Student: The target is integration host factor subunit alpha: MSEKTLTRMDLSEAVFREVGLSRNESAQLVETVLQHMSDALVRGETVKISSFGTFSVRDKTSRMGRNPKTGEEVPISPRRVLSFRPSHLMKDRVAERNAK

The starting nanobody, numbered sequentially along its chain, is: QVQLVESGGGVVQPGRSLRLSCAASGSVSIILMMGWYRQAPGKQRELVASILPRNGGTNYADSVKGRFTISRDNSKNTMYLQMNSLKPEDTAVYYCYAIALRSGSTLDIELYKYWGQGTQVTVSS

Predicted complex (target, then binder):
């Protein structure tokens, strides 16, 4: 049974084989695509990959919690949450029992 | 949509230099990579050099390393290829290319490859 995790290097190799760029070009292309996606998400923008899914960022607001030992109210600071929503096609492909 | 216009080709003697330019214009997506391919008569199109606008990273074909330099003017969306010590083997049509993606508040990851019309470089006595 394989323990293989798909990595950035595996994506670069696929680009090399399928697109006809040199190995260095392929690695650089994968890198720059990932950096552009990261930059957009840091800005709070959505990243959509057709037939794959959508990455988005949501803000969670401040609220008050309670220390169970002392009874004191304590603020829970706001934070940003990154989420991924798969496309319908991706969900169907992953759910298929008879993977082709 | 990106449009690419090459200039700077011509006929030169061996050992001389030429500088090619490629200007990118249009409804601009993010340009991820730009570069030059060349095609000599009867041969397949081959990579000459490429550059990444974001960080300046470059690649060169082995046959041009040390002789050709690719660069970019960040302010004008223009890429250059300085071709020194030209040889008859460099004779080809040189094509500018770009790989771009759509940009905005929703970044749509679809890659588009664009080509220029080509500019002839001829190196002969």
């Amino acid at each position: 049974m394989s323990e293989k995790t798909l990595t950035r290097m595996d994506l670069s190799e696929a680009v090399f084989r399928e697109v006809g760029l040199s190995r260095n070009e392929s690695a650089q292309l994968v890198e720059t695509v990932l950096q552009h996606m990261s930059d957009a998400l840091v800005r709070g923008e959505t990243v959509k990959i057709s037939s794959f899914g959508t990455f988005s960022v949501r803000d969670k607001t401040s609220r008050m919690g309670r220390n169970p030992k002392t009874g004191e109210e304590v603020p829970i600071s706001p934070r940003r949450v990154l989420s991924f929503r798969p496309s319908h096609l991706m969900k169907d492909r992953v759910a298929e029992r008879n993977a082709k | 949509q990106v449009q690419l216009v090459e200039s700077g080709g011509g006929v030169v003697q061996p050992g001389r230099s030429l500088r090619l330019s490629c200007a990118a214009s249009g409804s601009v997506s993010i340009i991820l990579m730009m570069g030059w391919y060349r095609q000599a008569p009867g041969k397949q199109r081959e990579l000459v050099a490429s550059i990444l606008p974001r960080n300046g990273g470059t690649n060169y074909a082995d046959s041009v390393k040390g002789r050709f330099t690719i660069s970019r003017d960040n302010s004008k969306n223009t890429m250059y290829l300085q071709m020194n010590s030209l040889k008859p083997e460099d004779t080809a049509v040189y094509y500018c290319y770009a790989i771009a993606l759509r940009s905005g508040s929703t970044l749509d990851i679809e890659l588009y490859k664009y080509w220029g019309q080509g500019t002839q470089v001829t190196v002969s006595s």

Tutor: Every structure and binding effect we discuss is a computational prediction rather than a measurement.

Student: Weaker or stronger: the binder with R to T at position 54 and N to H at 59?

Tutor: Much weaker, as predicted. Both sit in CDR2. The binder's R54 hydrogen-bonds to target Q35, rests against H36 and forms a salt bridge with D39, while N59 only grazes the target. The mutant has no reliable placement, but short, uncharged threonine presumably cannot replace arginine.

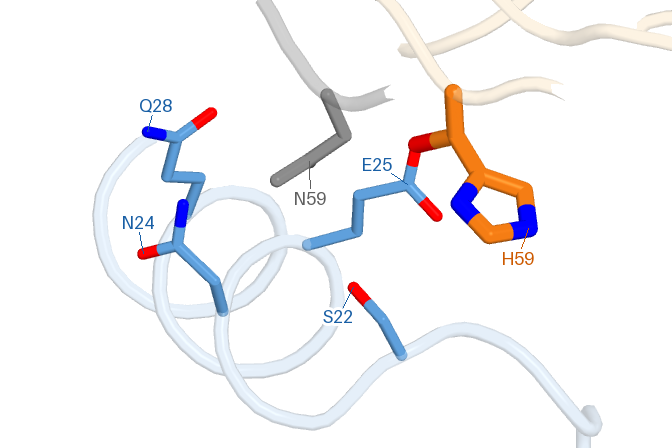
N to H at 59 beside target S22, N24, E25 and Q28, with the old side chain gray, the new one orange and the target blue. These views use one predicted model apiece and draw its polar contacts as dashes; only those that persist from model to model count as bonds in the text.

Student: Do L to Y at position 107 and I to T at 109 improve or spoil binding?

Tutor: They are predicted to spoil it. These CDR3 residues make backbone hydrogen bonds to target T46 and K48. L107 also lies against target H36, A40 and V47, and I109 against M37, V47 and I49. The new pose is uncertain, though polar groups may suit this largely hydrophobic patch poorly.

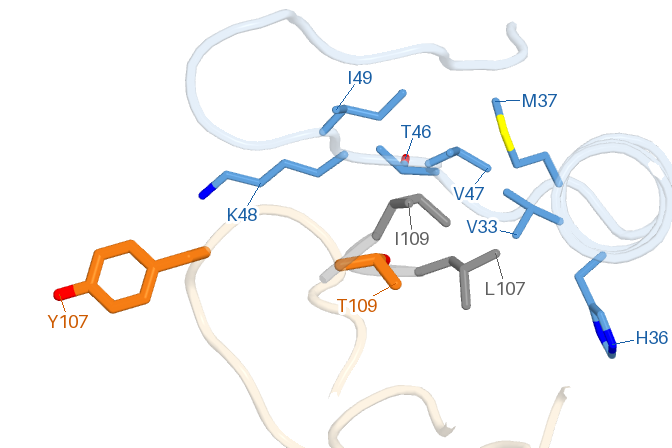
L to Y at 107 and I to T at 109, overlaid on the incumbent's pose, near target H36, M37, V47 and I49.

Student: After N to E at position 59 and I to P at 99, does the binder attach better?

Tutor: No, the prediction is far worse, with no trustworthy pose. I99 in CDR3 contacts target L21 and L29. Proline could lose that packing and distort the backbone, while glutamate brings a negative charge near target E25.

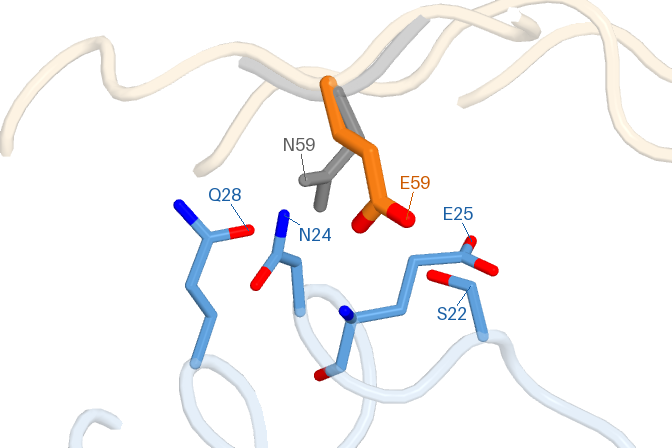
N to E at 59, overlaid on the incumbent's pose, near target S22, N24, E25 and Q28.

Student: Weaker or stronger with T to I at position 106 and L to F at 107?

Tutor: Predicted weaker. The binder's T106 leans on target T46, next to L107's backbone pairing. The mutant's placement is unresolved. Phenylalanine may be too bulky for leucine's space, which would also fit the tyrosine result.

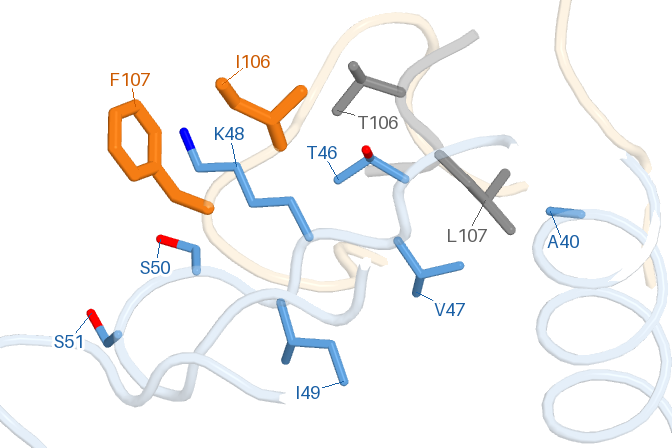
T to I at 106 and L to F at 107, overlaid on the incumbent's pose, near target A40, T46, V47 and K48.

Student: Do R to M at position 54 and N to G at 59 help or harm?

Tutor: They harm predicted binding, and leave the pose in doubt. Methionine keeps much of arginine's length but cannot form the salt bridge to target D39. Both replacements of R54 remove its charge, although both also come with a mutation at 59.

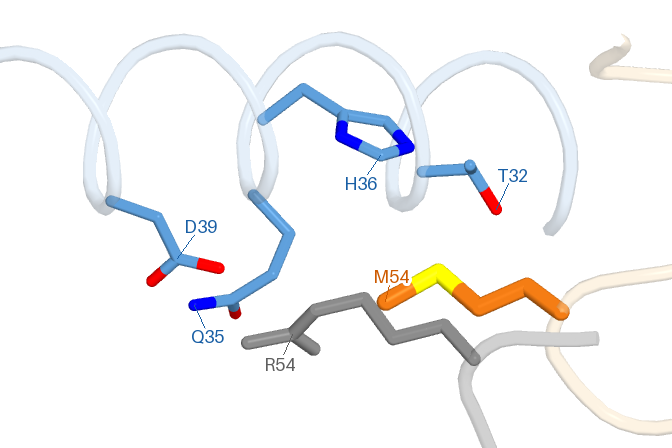
R to M at 54, with target T32, Q35, H36 and D39.

Student: Does it attach better after L to Y at position 52 and I to F at 109?

Tutor: No, it is expected to attach less well. L52 in CDR2 sits against target Q28, and I109 against the hydrophobic patch. Either new ring might crowd its site, but there is no dependable pose to show that.

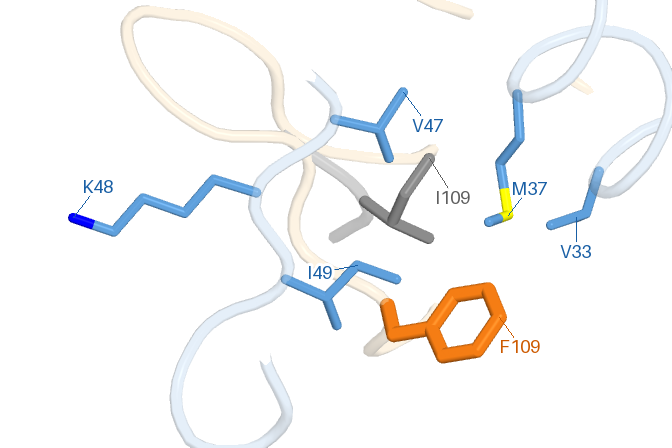
I to F at 109, with target V33, M37, V47, K48 and I49.

Student: Weaker or stronger with N to K at position 59 and T to H at 106?

Tutor: Weaker in the prediction, with an uncertain placement. Lysine might seem suited to nearby target E25, and the binder's T106 touches only target T46. The old contacts don't explain this loss.

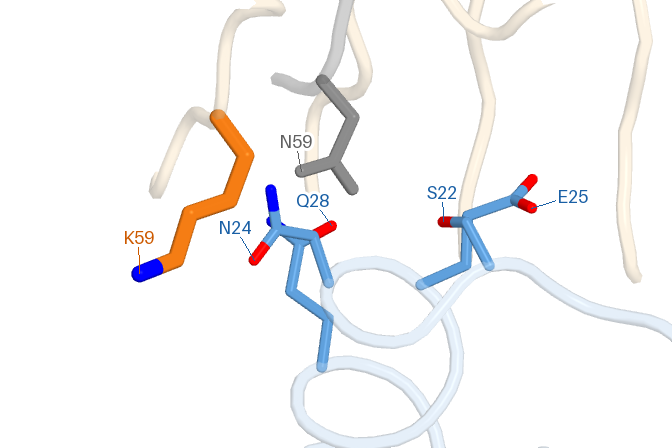
N to K at 59, with target S22, N24, E25 and Q28.

Student: Do L to P at position 52 and S to D at 105 improve binding or spoil it?

Tutor: They spoil it badly in the model, which finds no convincing pose. Proline may bend CDR2 away from target Q28. S105 in CDR3 bonds backbone to backbone with target T46, and aspartate there could be repelled by neighbouring target E45.

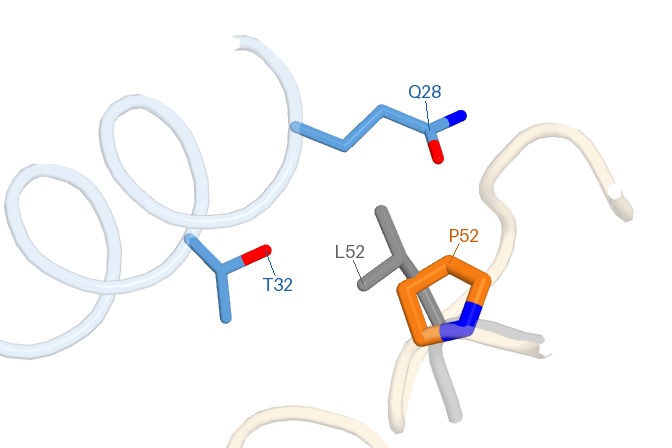
L to P at 52, with target Q28 and T32.

Student: Is attachment better after I to L at position 30 and I to V at 109?

Tutor: No, it is predicted to be far poorer. I30 in CDR1 rests on target H36, and valine shortens the side chain reaching target M37 and I49. The pose becomes unreliable, and the old contacts hardly explain so large a loss from such conservative mutations.

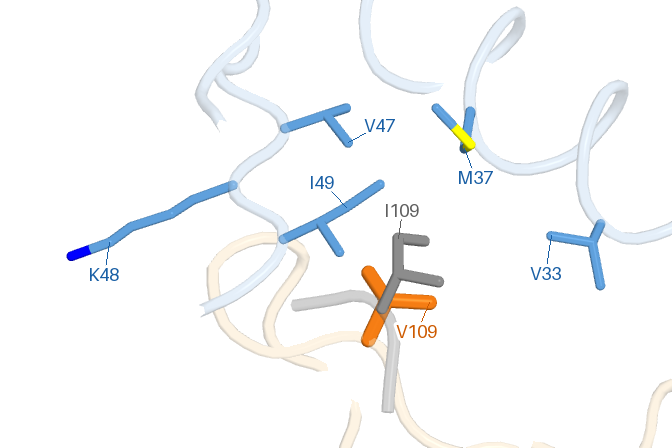
I to V at 109, with target V33, M37, V47, K48 and I49.

Student: Weaker or stronger with I to T at position 30 and Y to N at 97?

Tutor: Far weaker, by prediction. Y97 in CDR3 hydrogen-bonds to target E25, which asparagine is probably too short to reach. Threonine also offers target H36 less nonpolar surface. With the pose unsettled, both remain inferences.

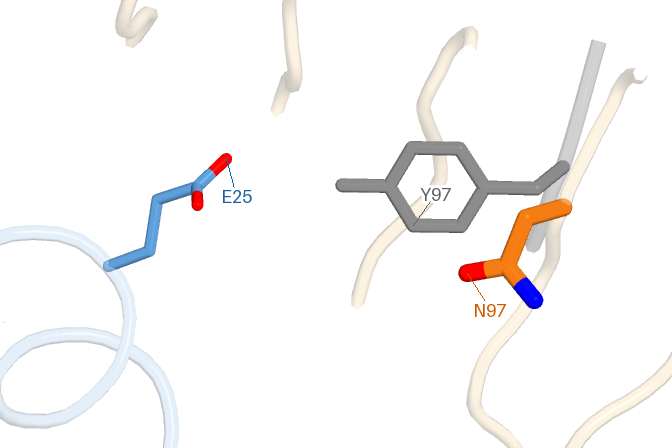
Y to N at 97, with target E25.

Student: Do L to Y at position 32 and N to R at 59 help or hurt?

Tutor: They hurt predicted binding greatly. The binder's L32, in CDR1, nestles against L29, T32 and H36 on a target helix, where tyrosine may not fit. No clear pose emerges. Every mutant at 59 has lost too, but each carries another mutation, so that position's role stays unclear.

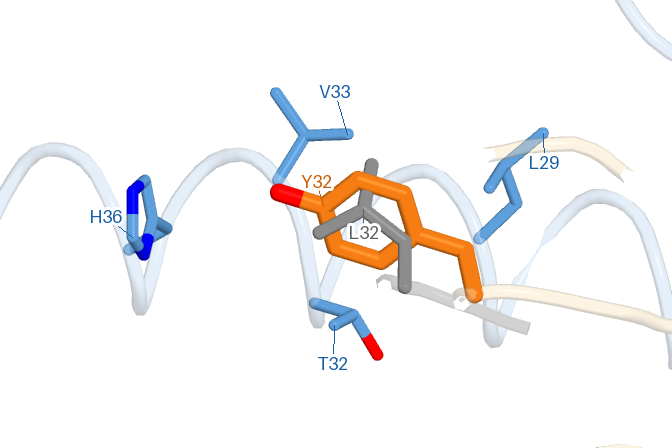
L to Y at 32, with target L29, T32, V33 and H36.

Student: Does it hold on better after M to N at position 33 and G to K at 104?

Tutor: No, much less well in the model, and without a credible pose. M33 in CDR1 lies across target E25 and L29, and short, polar asparagine probably covers them poorly. G104 in CDR3 only brushes target E45, but may provide flexibility the loop needs.

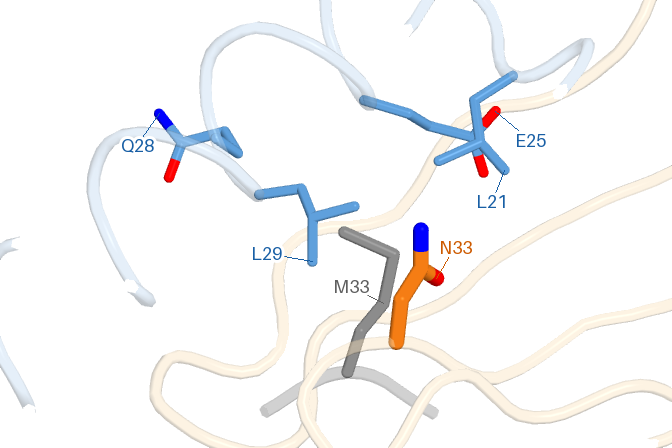
M to N at 33, with target L21, E25, Q28 and L29.

Student: Weaker or stronger with M to Y at position 33 and G to F at 104?

Tutor: Again the prediction is much weaker, with the placement unclear. Methionine's flexible chain may fit against target L29 better than either a small amide or a ring. Alternatively, losing the glycine could account for both results.

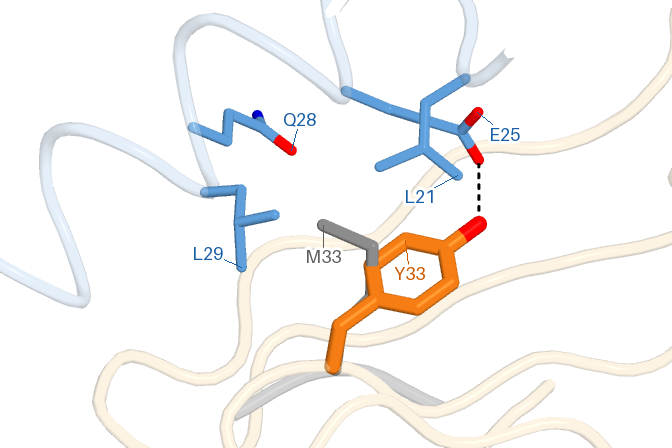
M to Y at 33, with target L21, E25, Q28 and L29.

Student: Do D to N at position 108 and I to L at 109 improve or spoil binding?

Tutor: Neither, as predicted, so the starting design remains the incumbent. Position 108 in CDR3 skims target K48 before and after. L109 keeps the backbone bond to K48 and the contacts with target M37 and I49, trading V47 for V33. Given the threonine, phenylalanine and valine mutants, this site seems to prefer an aliphatic side chain of isoleucine's size.

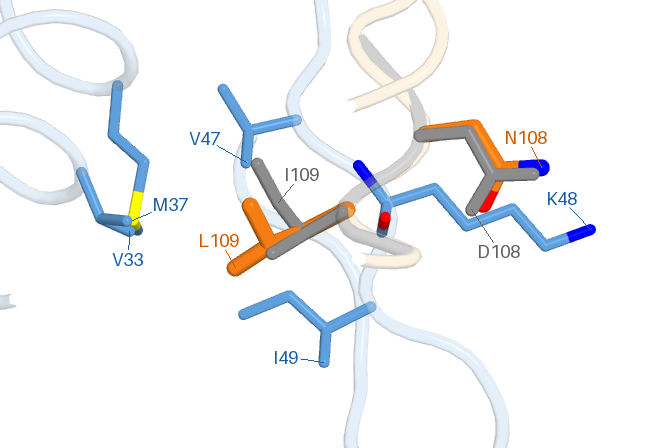
D to N at 108 and I to L at 109, with target V33, M37, V47, K48 and I49.

Student: Does the binder attach better after L to V at position 52 and S to N at 105?

Tutor: Yes, it is predicted to, and this mutant becomes the incumbent. V52 keeps target Q28 and adds T32, while N105 makes no lasting contact, giving up serine's backbone bond to target T46. Elsewhere, the binder's Y97 gains target L21 and its L111 gains target V33. Compact valine may let the binder settle against the helix as tyrosine or proline would not, though neither mutation is tested alone.

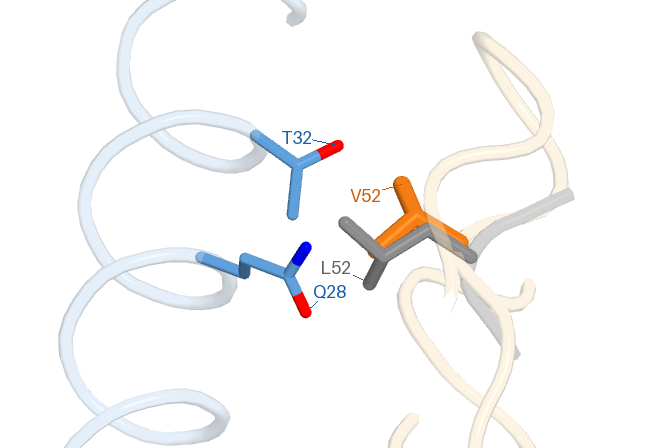
L to V at 52, with target Q28 and T32.

Student: Weaker or stronger than that incumbent with G to L at position 57 and T to P at 106?

Tutor: Stronger in the prediction, so both are carried forward. Position 57 in CDR2 still only grazes target Q28, and P106 touches target T46 as threonine did. The binder's N105 now meets target E45 and hydrogen-bonds to the T46 backbone, while Y97 loses target L21. Proline, unlike isoleucine or histidine, may hold CDR3 in a helpful shape, but L57 could contribute too.

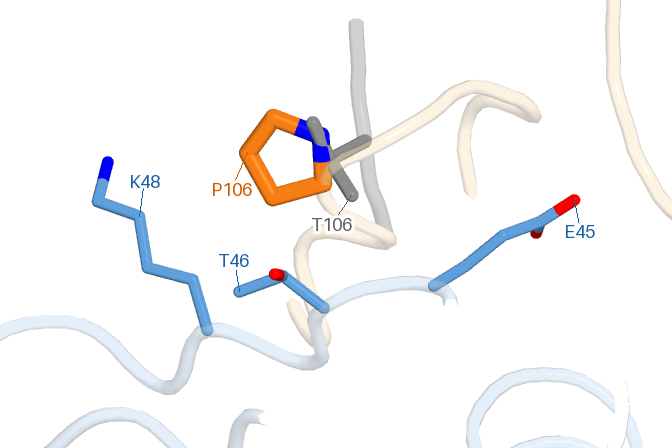
T to P at 106, with target E45, T46 and K48.

Student: Do D to R at position 108 and K to F at 113 improve or spoil binding?

Tutor: They improve predicted binding, and both are kept. In CDR3, K113 scarcely reaches target V19, G20 and L21, whereas F113 sits against V19. The binder's L32 also regains target T32. R108 puts a positive charge near target K48, which looks unfavorable, so the new hydrophobic contact is the likelier explanation, though the pair leaves that unproven.

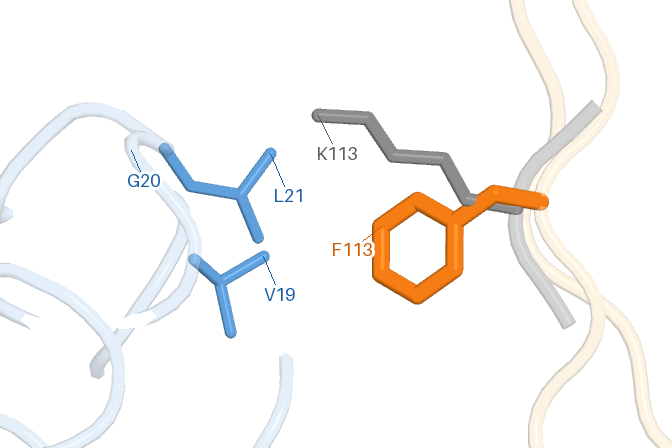
K to F at 113, with target V19, G20 and L21.

Student: Which design is best overall, and what does this target want?

Tutor: That last incumbent, with V52, L57, N105, P106, R108 and F113. It is predicted to bind far better than the start, and its interface is modelled with confidence.

Its sequence is: QVQLVESGGGVVQPGRSLRLSCAASGSVSIILMMGWYRQAPGKQRELVASIVPRNGLTNYADSVKGRFTISRDNSKNTMYLQMNSLKPEDTAVYYCYAIALRSGNPLRIELYFYWGQGTQVTVSS

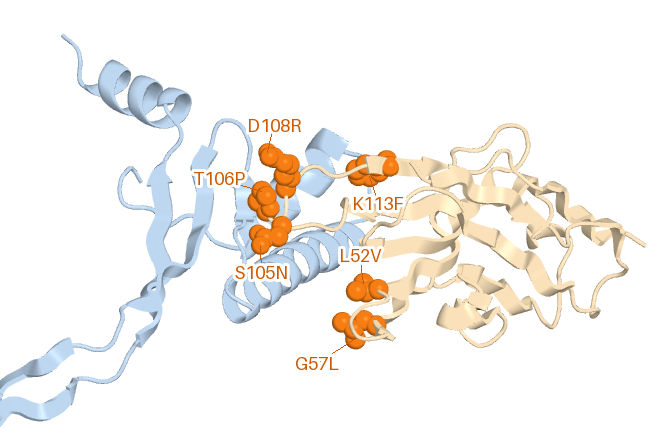
The whole final complex, with the target pale blue, the binder pale orange and side chains that differ from the start as orange spheres.

Tutor: The predictions favor a CDR3 that pairs its backbone with target T46 and K48, placing aliphatic L107 against target H36 and A40, and I109 or leucine against M37 and I49. Asparagine at 105 and proline at 106 suit the approach to that strand.

Along the target's helical face they favor nonpolar side chains: binder I30, L32, M33, I99 and L111 cover target L29, T32, V33 and H36, compact V52 meets Q28, and F113 reaches V19. The polar anchors are binder R54, bonding to target Q35 and D39, and binder Y37 and Y97, bonding to target E25.

They disfavor rings at 32, 33, 52, 107 and 109, proline at 52 or 99, shrinking 109, and replacing I30, R54, N59, Y97 or G104. Each warning comes from paired mutations, so none is established for one position alone.